The target is the acyl-coenzyme A thioesterase PaaI from Sphingorhabdus sp. SMR4y. The site lies mainly near its N terminus, where helices bearing several glutamates meet a partly hydrophobic strand.

Target sequence: MTDTIPDNLAKLIEADQAPLERLGITFVRAEPGIVILAMTVEDSMTNSHGNCHGGFLFALADTAFAYVLADESRPPATLQASISFTSAARLGETVKAMASISRSGRRAGFAEVRLNGADDRLIAHFQGAGIR

The binder is a nanobody with this starting sequence: QVQLQESGGGLVQAGGSLRLSCTVSGRDEFINALGWFRQAAGKGREFVAAMLLVINKPYHTDSVKGRFTISKDSAKNTMYLQMNSLKPEDTAVYYCAHSNRIGSVTDESRYRNWGQGTQVTVSS

All structures here are models, and every effect on binding is a computed estimate that no experiment has checked. Residues are numbered sequentially along each chain, not by an antibody scheme. Each variant makes substitutions in the template, the best nanobody so far.

## Variant 1: S104G

S104 in CDR3 rests against target E21. What does removing its side chain do?

Result: The variant is a better predicted binder and becomes the template. G104 only grazes target Q17 and E21. Binder R110 gains a salt bridge to target E42, while binder R101 loses one to target E21. Glycine may let the loop settle more comfortably.

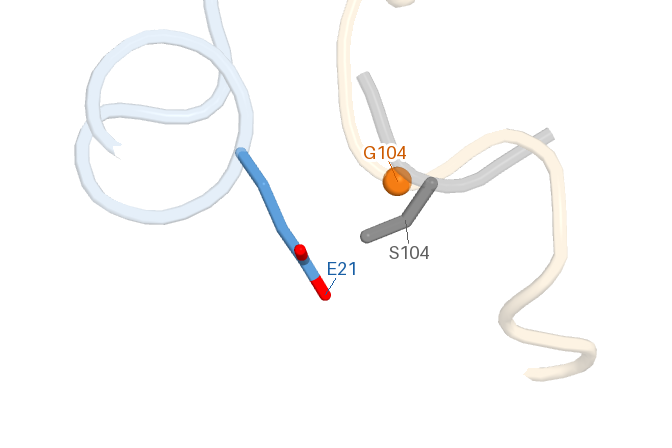
S104G beside target E21, with the old side chain in gray, the new residue in orange and the target in blue. The close-ups each come from a single predicted structure, whose polar contacts are dashed; the text goes by what most predictions agree on, which may be fewer bonds.

## Variant 2: V54F

V54 in CDR2 contacts target F27. How does an aromatic ring fare here?

Result: V54F is predicted to be harmful. F54 keeps that contact, reaches target T2 and I5, and forms a backbone hydrogen bond with the latter. However, CDR3 loses links to target Q17 and E42, so accommodating the ring may disturb the fit elsewhere.

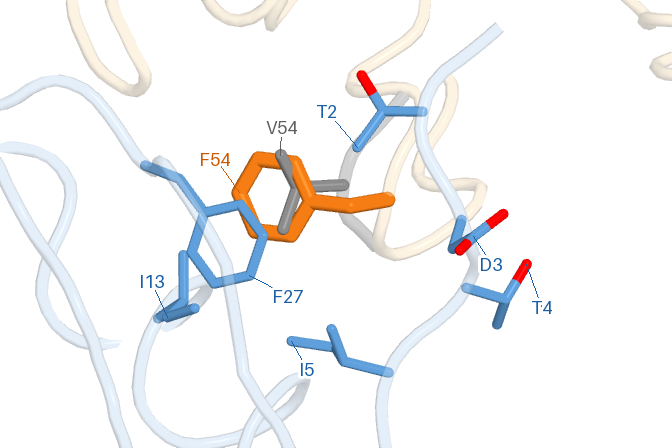
V54F with target T2, I5, I13 and F27.

## Variant 3: G104N

Binder G104 lies just within reach of target Q17 and E21. What happens with asparagine?

Result: This is a much poorer predicted binder. N104 hydrogen-bonds to target E21, but neighboring CDR3 residues lose contacts with target L20, G24 and T26. The side chain probably displaces the loop.

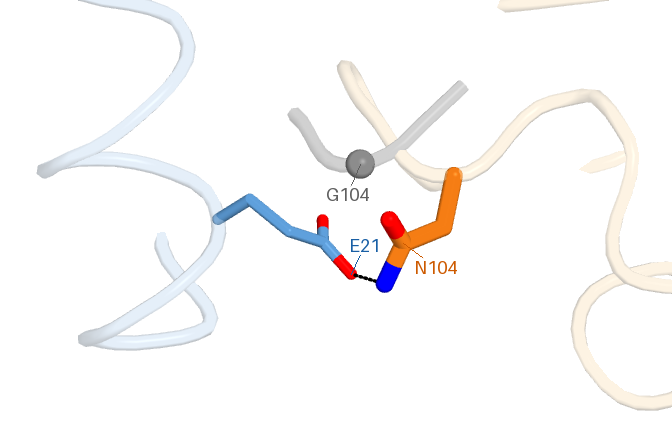
G104N beside target E21.

## Variant 4: N32D/L52A

N32 in CDR1 lies against target F27 and hydrogen-bonds to its backbone, while L52 in CDR2 skims target I13 and Q17. What follows from charging one and shortening the other?

Result: The pair is predicted to be very harmful. No reliable binding arrangement emerges, so new contacts cannot be described. Aspartate lacks asparagine's side-chain hydrogen-bond donor, a plausible cause, though L52A may contribute.

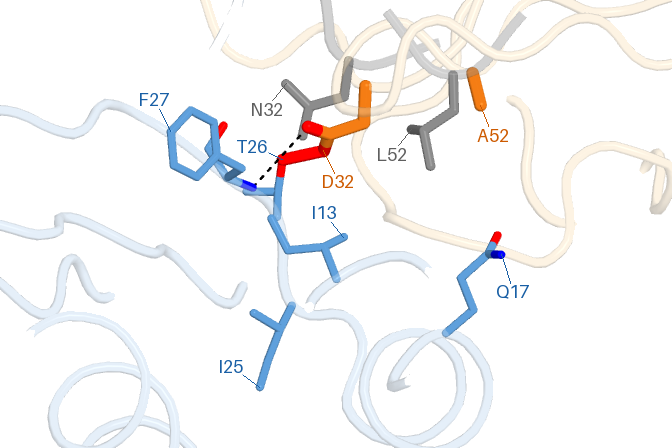
N32D/L52A with target I13, Q17 and F27.

## Variant 5: G103S/G104D/R110G

Both CDR3 glycines lightly touch the target around Q17 and E21. Binder R110 bonds to the backbone of target E21 and pairs with target E42. What if all three change?

Result: The variant is a far poorer predicted binder. S103 makes little contact, G110 makes none consistently, and D104 puts a negative charge near target E21. Repulsion and the lost salt bridge may both matter.

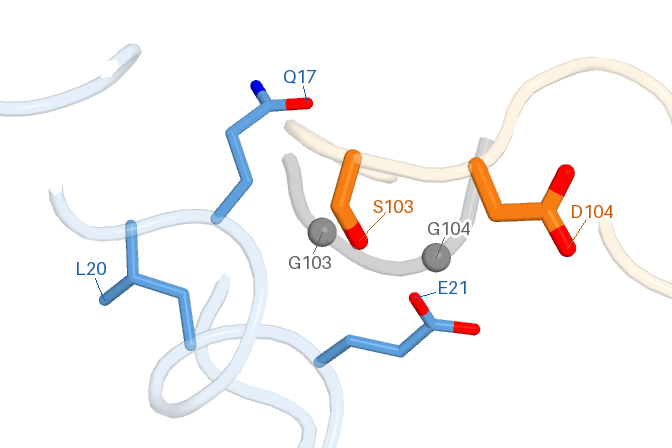
G103S/G104D with target Q17, L20 and E21.

## Variant 6: F30R/Y59G/I102L

Binder F30 touches target V28, and binder Y59 brushes target E14 and Q17. Binder I102 nestles among target L20, I25 and F27. How does replacing them together turn out?

Result: A poorer predicted binder emerges. R30 contacts target T26 and V28 but approaches the like-charged target K96, and G59 has no stable contact. L102 keeps its backbone bonds while trading packing against target I25 for I13. Repulsion or altered packing could be responsible.

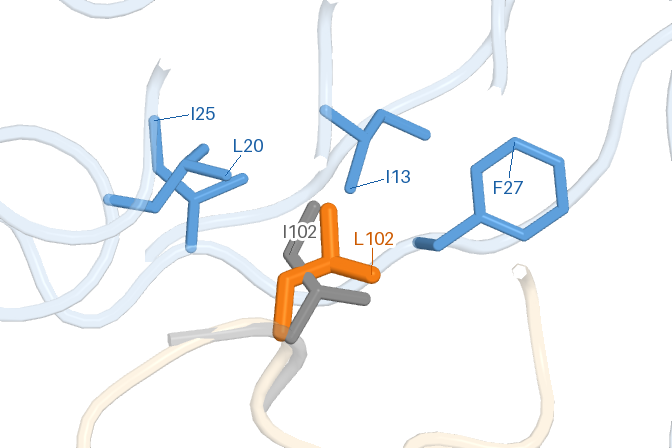
I102L with target I13, L20, I25 and F27.

## Variant 7: G103A

Binder G103 makes only glancing contact with target Q17, L20, E21 and I25. What does a methyl group change?

Result: It is predicted to be harmless, with no clear gain, so the template stays. A103 fits against target Q17, L20 and E21, while binder R110 loses its salt bridge to target E42. These effects may cancel.

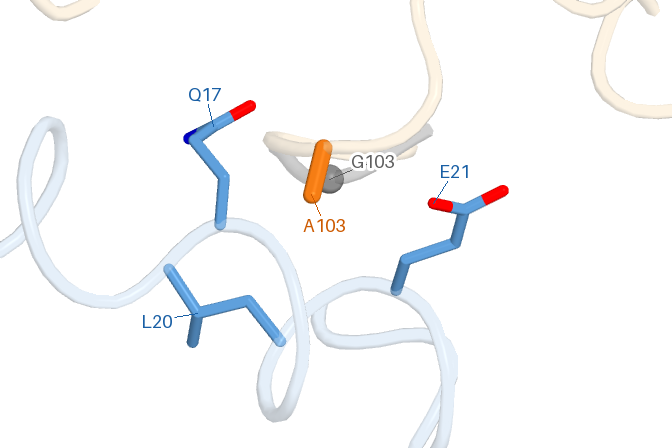
G103A with target Q17, L20 and E21.

## Variant 8: V54K/R110N

Binder V54 meets target F27, and binder R110 engages target E21 and E42. What comes of adding a positive charge at one position and removing it at the other?

Result: The combination is predicted to be harmful. K54 lies along target I5 and F27, while N110 finds no lasting partner. A charge in hydrophobic surroundings and a missing salt bridge are both plausible costs.

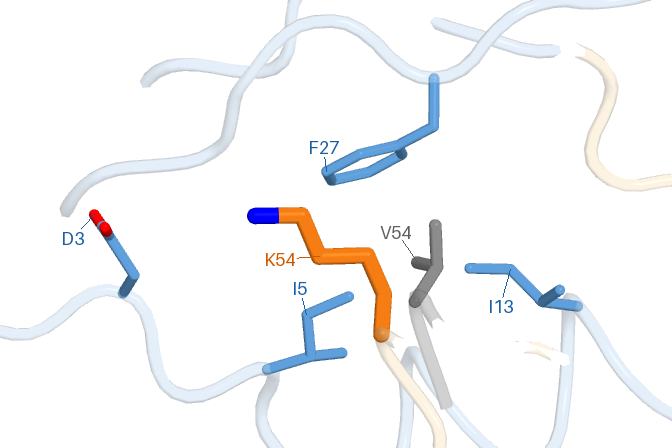
V54K with target D3, I5, I13 and F27.

## Variant 9: I102V/G103A

Binder I102 sits among target L20, I25 and F27, and its backbone bonds to target Q17 and I25. Neighboring G103 hardly touches the target. What if the first shrinks as the second grows?

Result: Together they are predicted to be helpful, and both enter the template. V102 preserves those contacts, while A103 presses against target Q17, L20 and E21. Since G103A alone changes little, valine probably fits better or makes room for alanine.

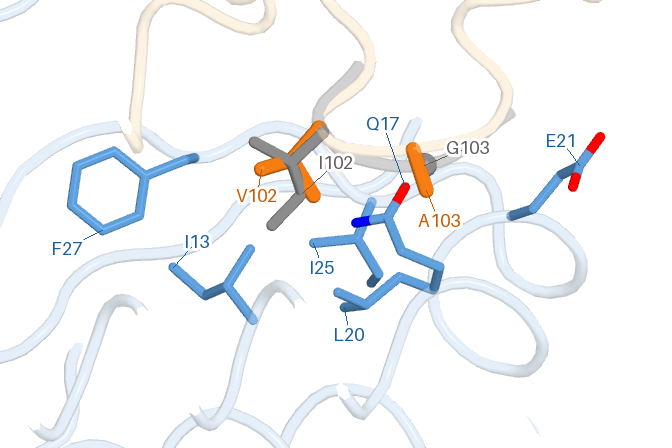
I102V/G103A with target Q17, L20, E21, I25 and F27.

## Variant 10: V102F/A103Y/R110K

Binder V102 and A103 cover the patch around target L20, while binder R110 now only skims target E21 and E42. How do two aromatic rings and a lysine fare?

Result: They make a much poorer predicted binder, and the nanobody shifts on the target. Y103 hydrogen-bonds to the backbone of target I25, but F102 loses both backbone bonds and K110 has no stable contact. The rings are probably too bulky for the original fit.

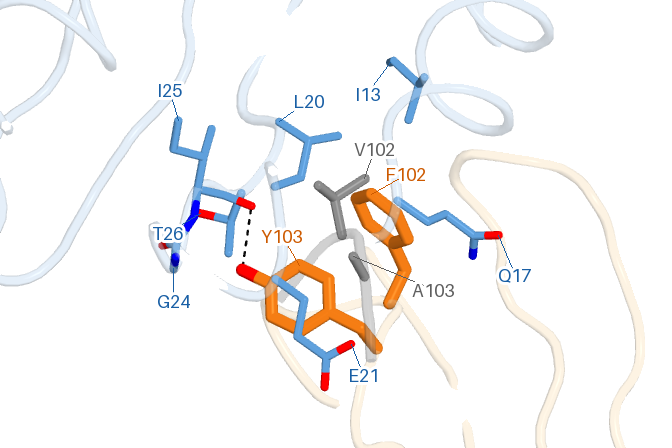
V102F/A103Y with target I13, Q17, L20, E21 and I25.

## Variant 11: I31M

I31 in CDR1 hydrogen-bonds through its backbone to target T2. What does methionine do here?

Result: I31M is predicted to be harmless but offers no clear advantage, and the template is unchanged. M31 has no consistent target contact, suggesting that the bond contributes little.

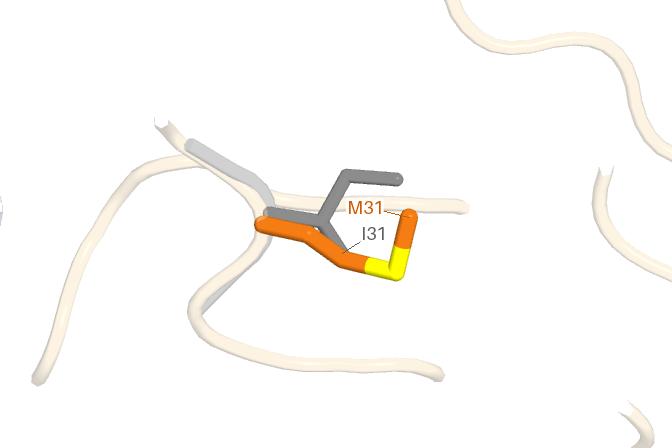
I31M, with no target residue near enough to be drawn.

## Variant 12: G104R

Binder G104 grazes target Q17 and the acidic E21. What happens with a positively charged side chain?

Result: Arginine is predicted to be very harmful. This is despite binder R104 and R110 both forming salt bridges to target E21, so the contacts do not explain the outcome. Serine and asparagine also trail glycine, suggesting that the loop needs glycine's small size or backbone freedom.

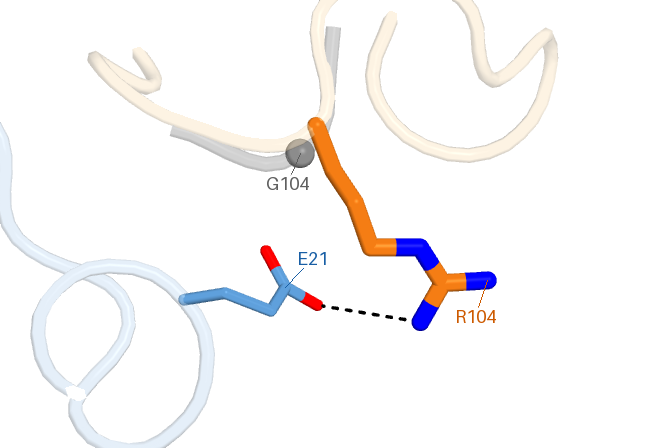
G104R beside target E21.

## Variant 13: I31M/L52N/N100H

Binder I31 and N100 bond through their backbones to target T2 and T26, respectively, and binder L52 brushes target Q17. What does one substitution in each CDR do?

Result: This is a better predicted binder, and all three substitutions carry forward. The new residues keep the same contacts, while binder F30 gains packing against target T94 and binder N32 against target T26. The benefit may come indirectly from a closer CDR1 fit, and cannot be assigned to one substitution.

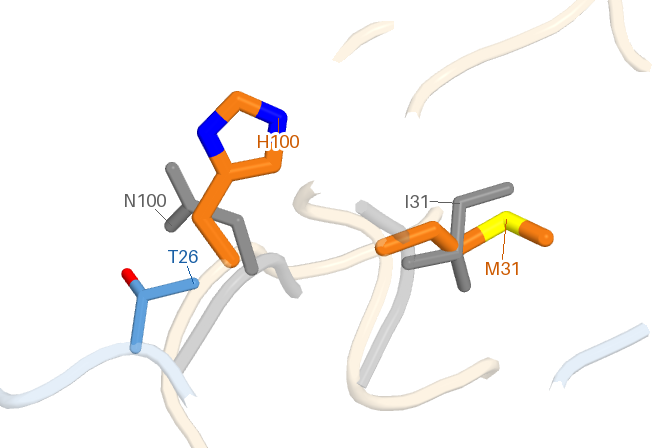
I31M/N100H with target T26.

## Variant 14: N32V

Binder N32 rests on target T26 and F27 and hydrogen-bonds to the latter's backbone. How does a nonpolar residue of similar size compare?

Result: Valine gives a far poorer predicted binder. It scarcely reaches either residue and cannot make the side-chain bond, and CDR3 loses contacts with target L20 and G24. Along with N32D/L52A, this suggests a need for asparagine's hydrogen-bond donor.

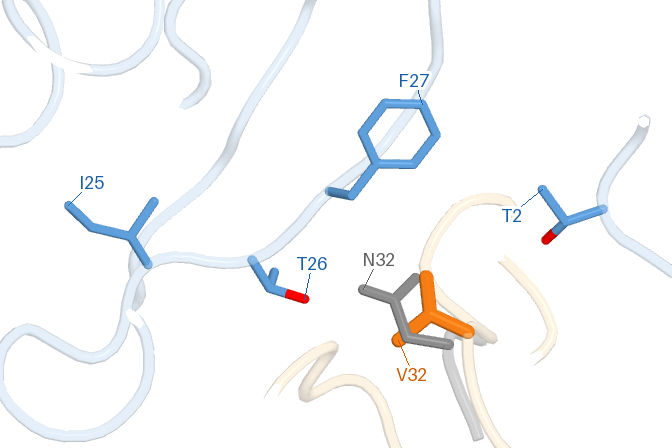
N32V with target T2, I25, T26 and F27.

## Variant 15: M31I

The backbone of binder M31 bonds to target T2. What does restoring isoleucine do in this template?

Result: The reversal is predicted to be harmless, and the template keeps M31. I31 makes no lasting contact, while binder E29 gains one with target V28. Again, the choice between these side chains seems to matter little.

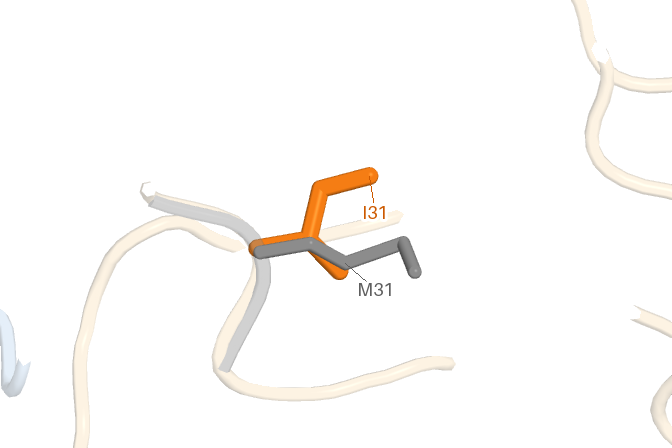
M31I, with no target residue close enough to show.

## Variant 16: M31I/H100N/A103G

Binder M31 and H100 make backbone bonds to target T2 and T26, and binder A103 contacts target Q17, L20 and E21. What if all three return to their starting identities?

Result: The variant is a poorer predicted binder. Both backbone bonds survive, but G103 makes only faint contact, binder F30 and N32 lose their added packing, and binder R110 loses its salt bridge. Since M31I alone is neutral, H100N, A103G or both probably account for the decline.

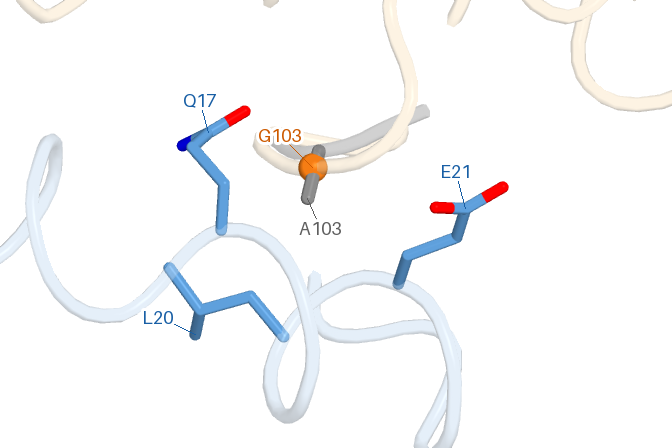
A103G with target Q17, L20 and E21.

## Variant 17: V54G

Binder V54 still leans on target F27. What follows from removing its side chain?

Result: V54G is predicted to be very harmful. G54 merely brushes target I5 and A10, and CDR1 loses some packing against target T26 and T94. Given the phenylalanine and lysine variants, a compact hydrophobic side chain seems to suit this position.

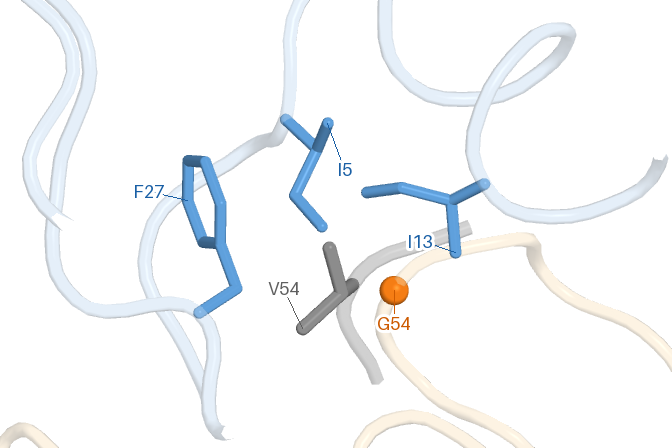
V54G with target I5, I13 and F27.

## Variant 18: I55V/A103M

I55 in CDR2 lies against target A10, I13 and E14, and binder A103 against target Q17, L20 and E21. What happens when the first shortens and the second lengthens?

Result: The pair yields a much poorer predicted binder. V55 keeps the same partners and M103 additionally reaches target I13, but binder V102 loses its backbone bond to target Q17. Methionine may crowd the loop, although a cost from I55V cannot be excluded.

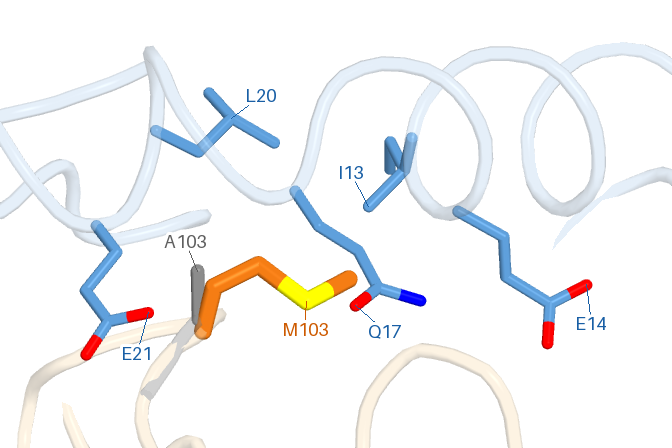
A103M with target I13, E14, Q17, L20 and E21.

## The final design

The best design is variant 13, which carries I31M/L52N/N100H/I102V/G103A/S104G. It is a far better predicted binder than the starting nanobody, and its interface is modeled with confidence.

Final sequence: QVQLQESGGGLVQAGGSLRLSCTVSGRDEFMNALGWFRQAAGKGREFVAAMNLVINKPYHTDSVKGRFTISKDSAKNTMYLQMNSLKPEDTAVYYCAHSHRVAGVTDESRYRNWGQGTQVTVSS

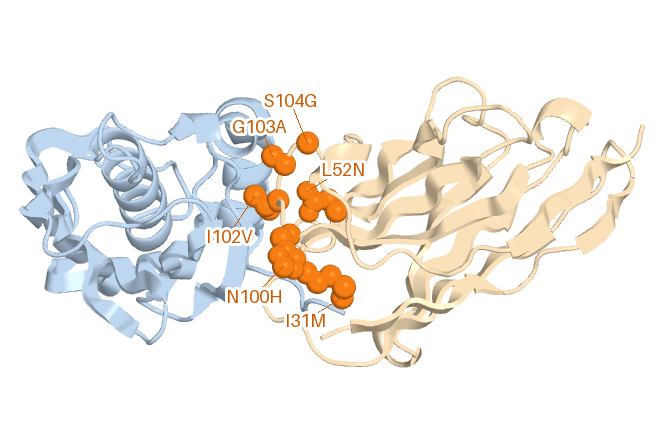
The final complex, with the target in pale blue, the binder in pale orange and side chains that differ from the start as orange spheres.

## What this target wants

The predictions favor a compact CDR3 tip. Binder V102 fits among target L20, I25 and F27 while its backbone bonds to target Q17 and I25. Next to it, alanine suits position 103 and glycine suits 104. Binder R101 and R110 supply positive charge for target E42, and binder H100 bonds through its backbone to target T26, though histidine's own benefit is not isolated.

In CDR1, the models favor asparagine at 32 to bond with the backbone of target F27. They retain F30 against target T26, V28, T94 and K96, and accept isoleucine or methionine at 31. In CDR2, they favor moderately sized hydrophobic residues, with V54 on target F27 and I55 on target A10, I13 and E14. Nearby, binder K57 pairs with target E14, though it is never varied.

The predictions argue against replacing binder N32, removing or greatly enlarging the side chain at 54, and adding one at 104, even when it gains a hydrogen bond or salt bridge. Combined substitutions also caution against bulk at 102 and 103, losing R110, and placing like charges near target E21 or K96.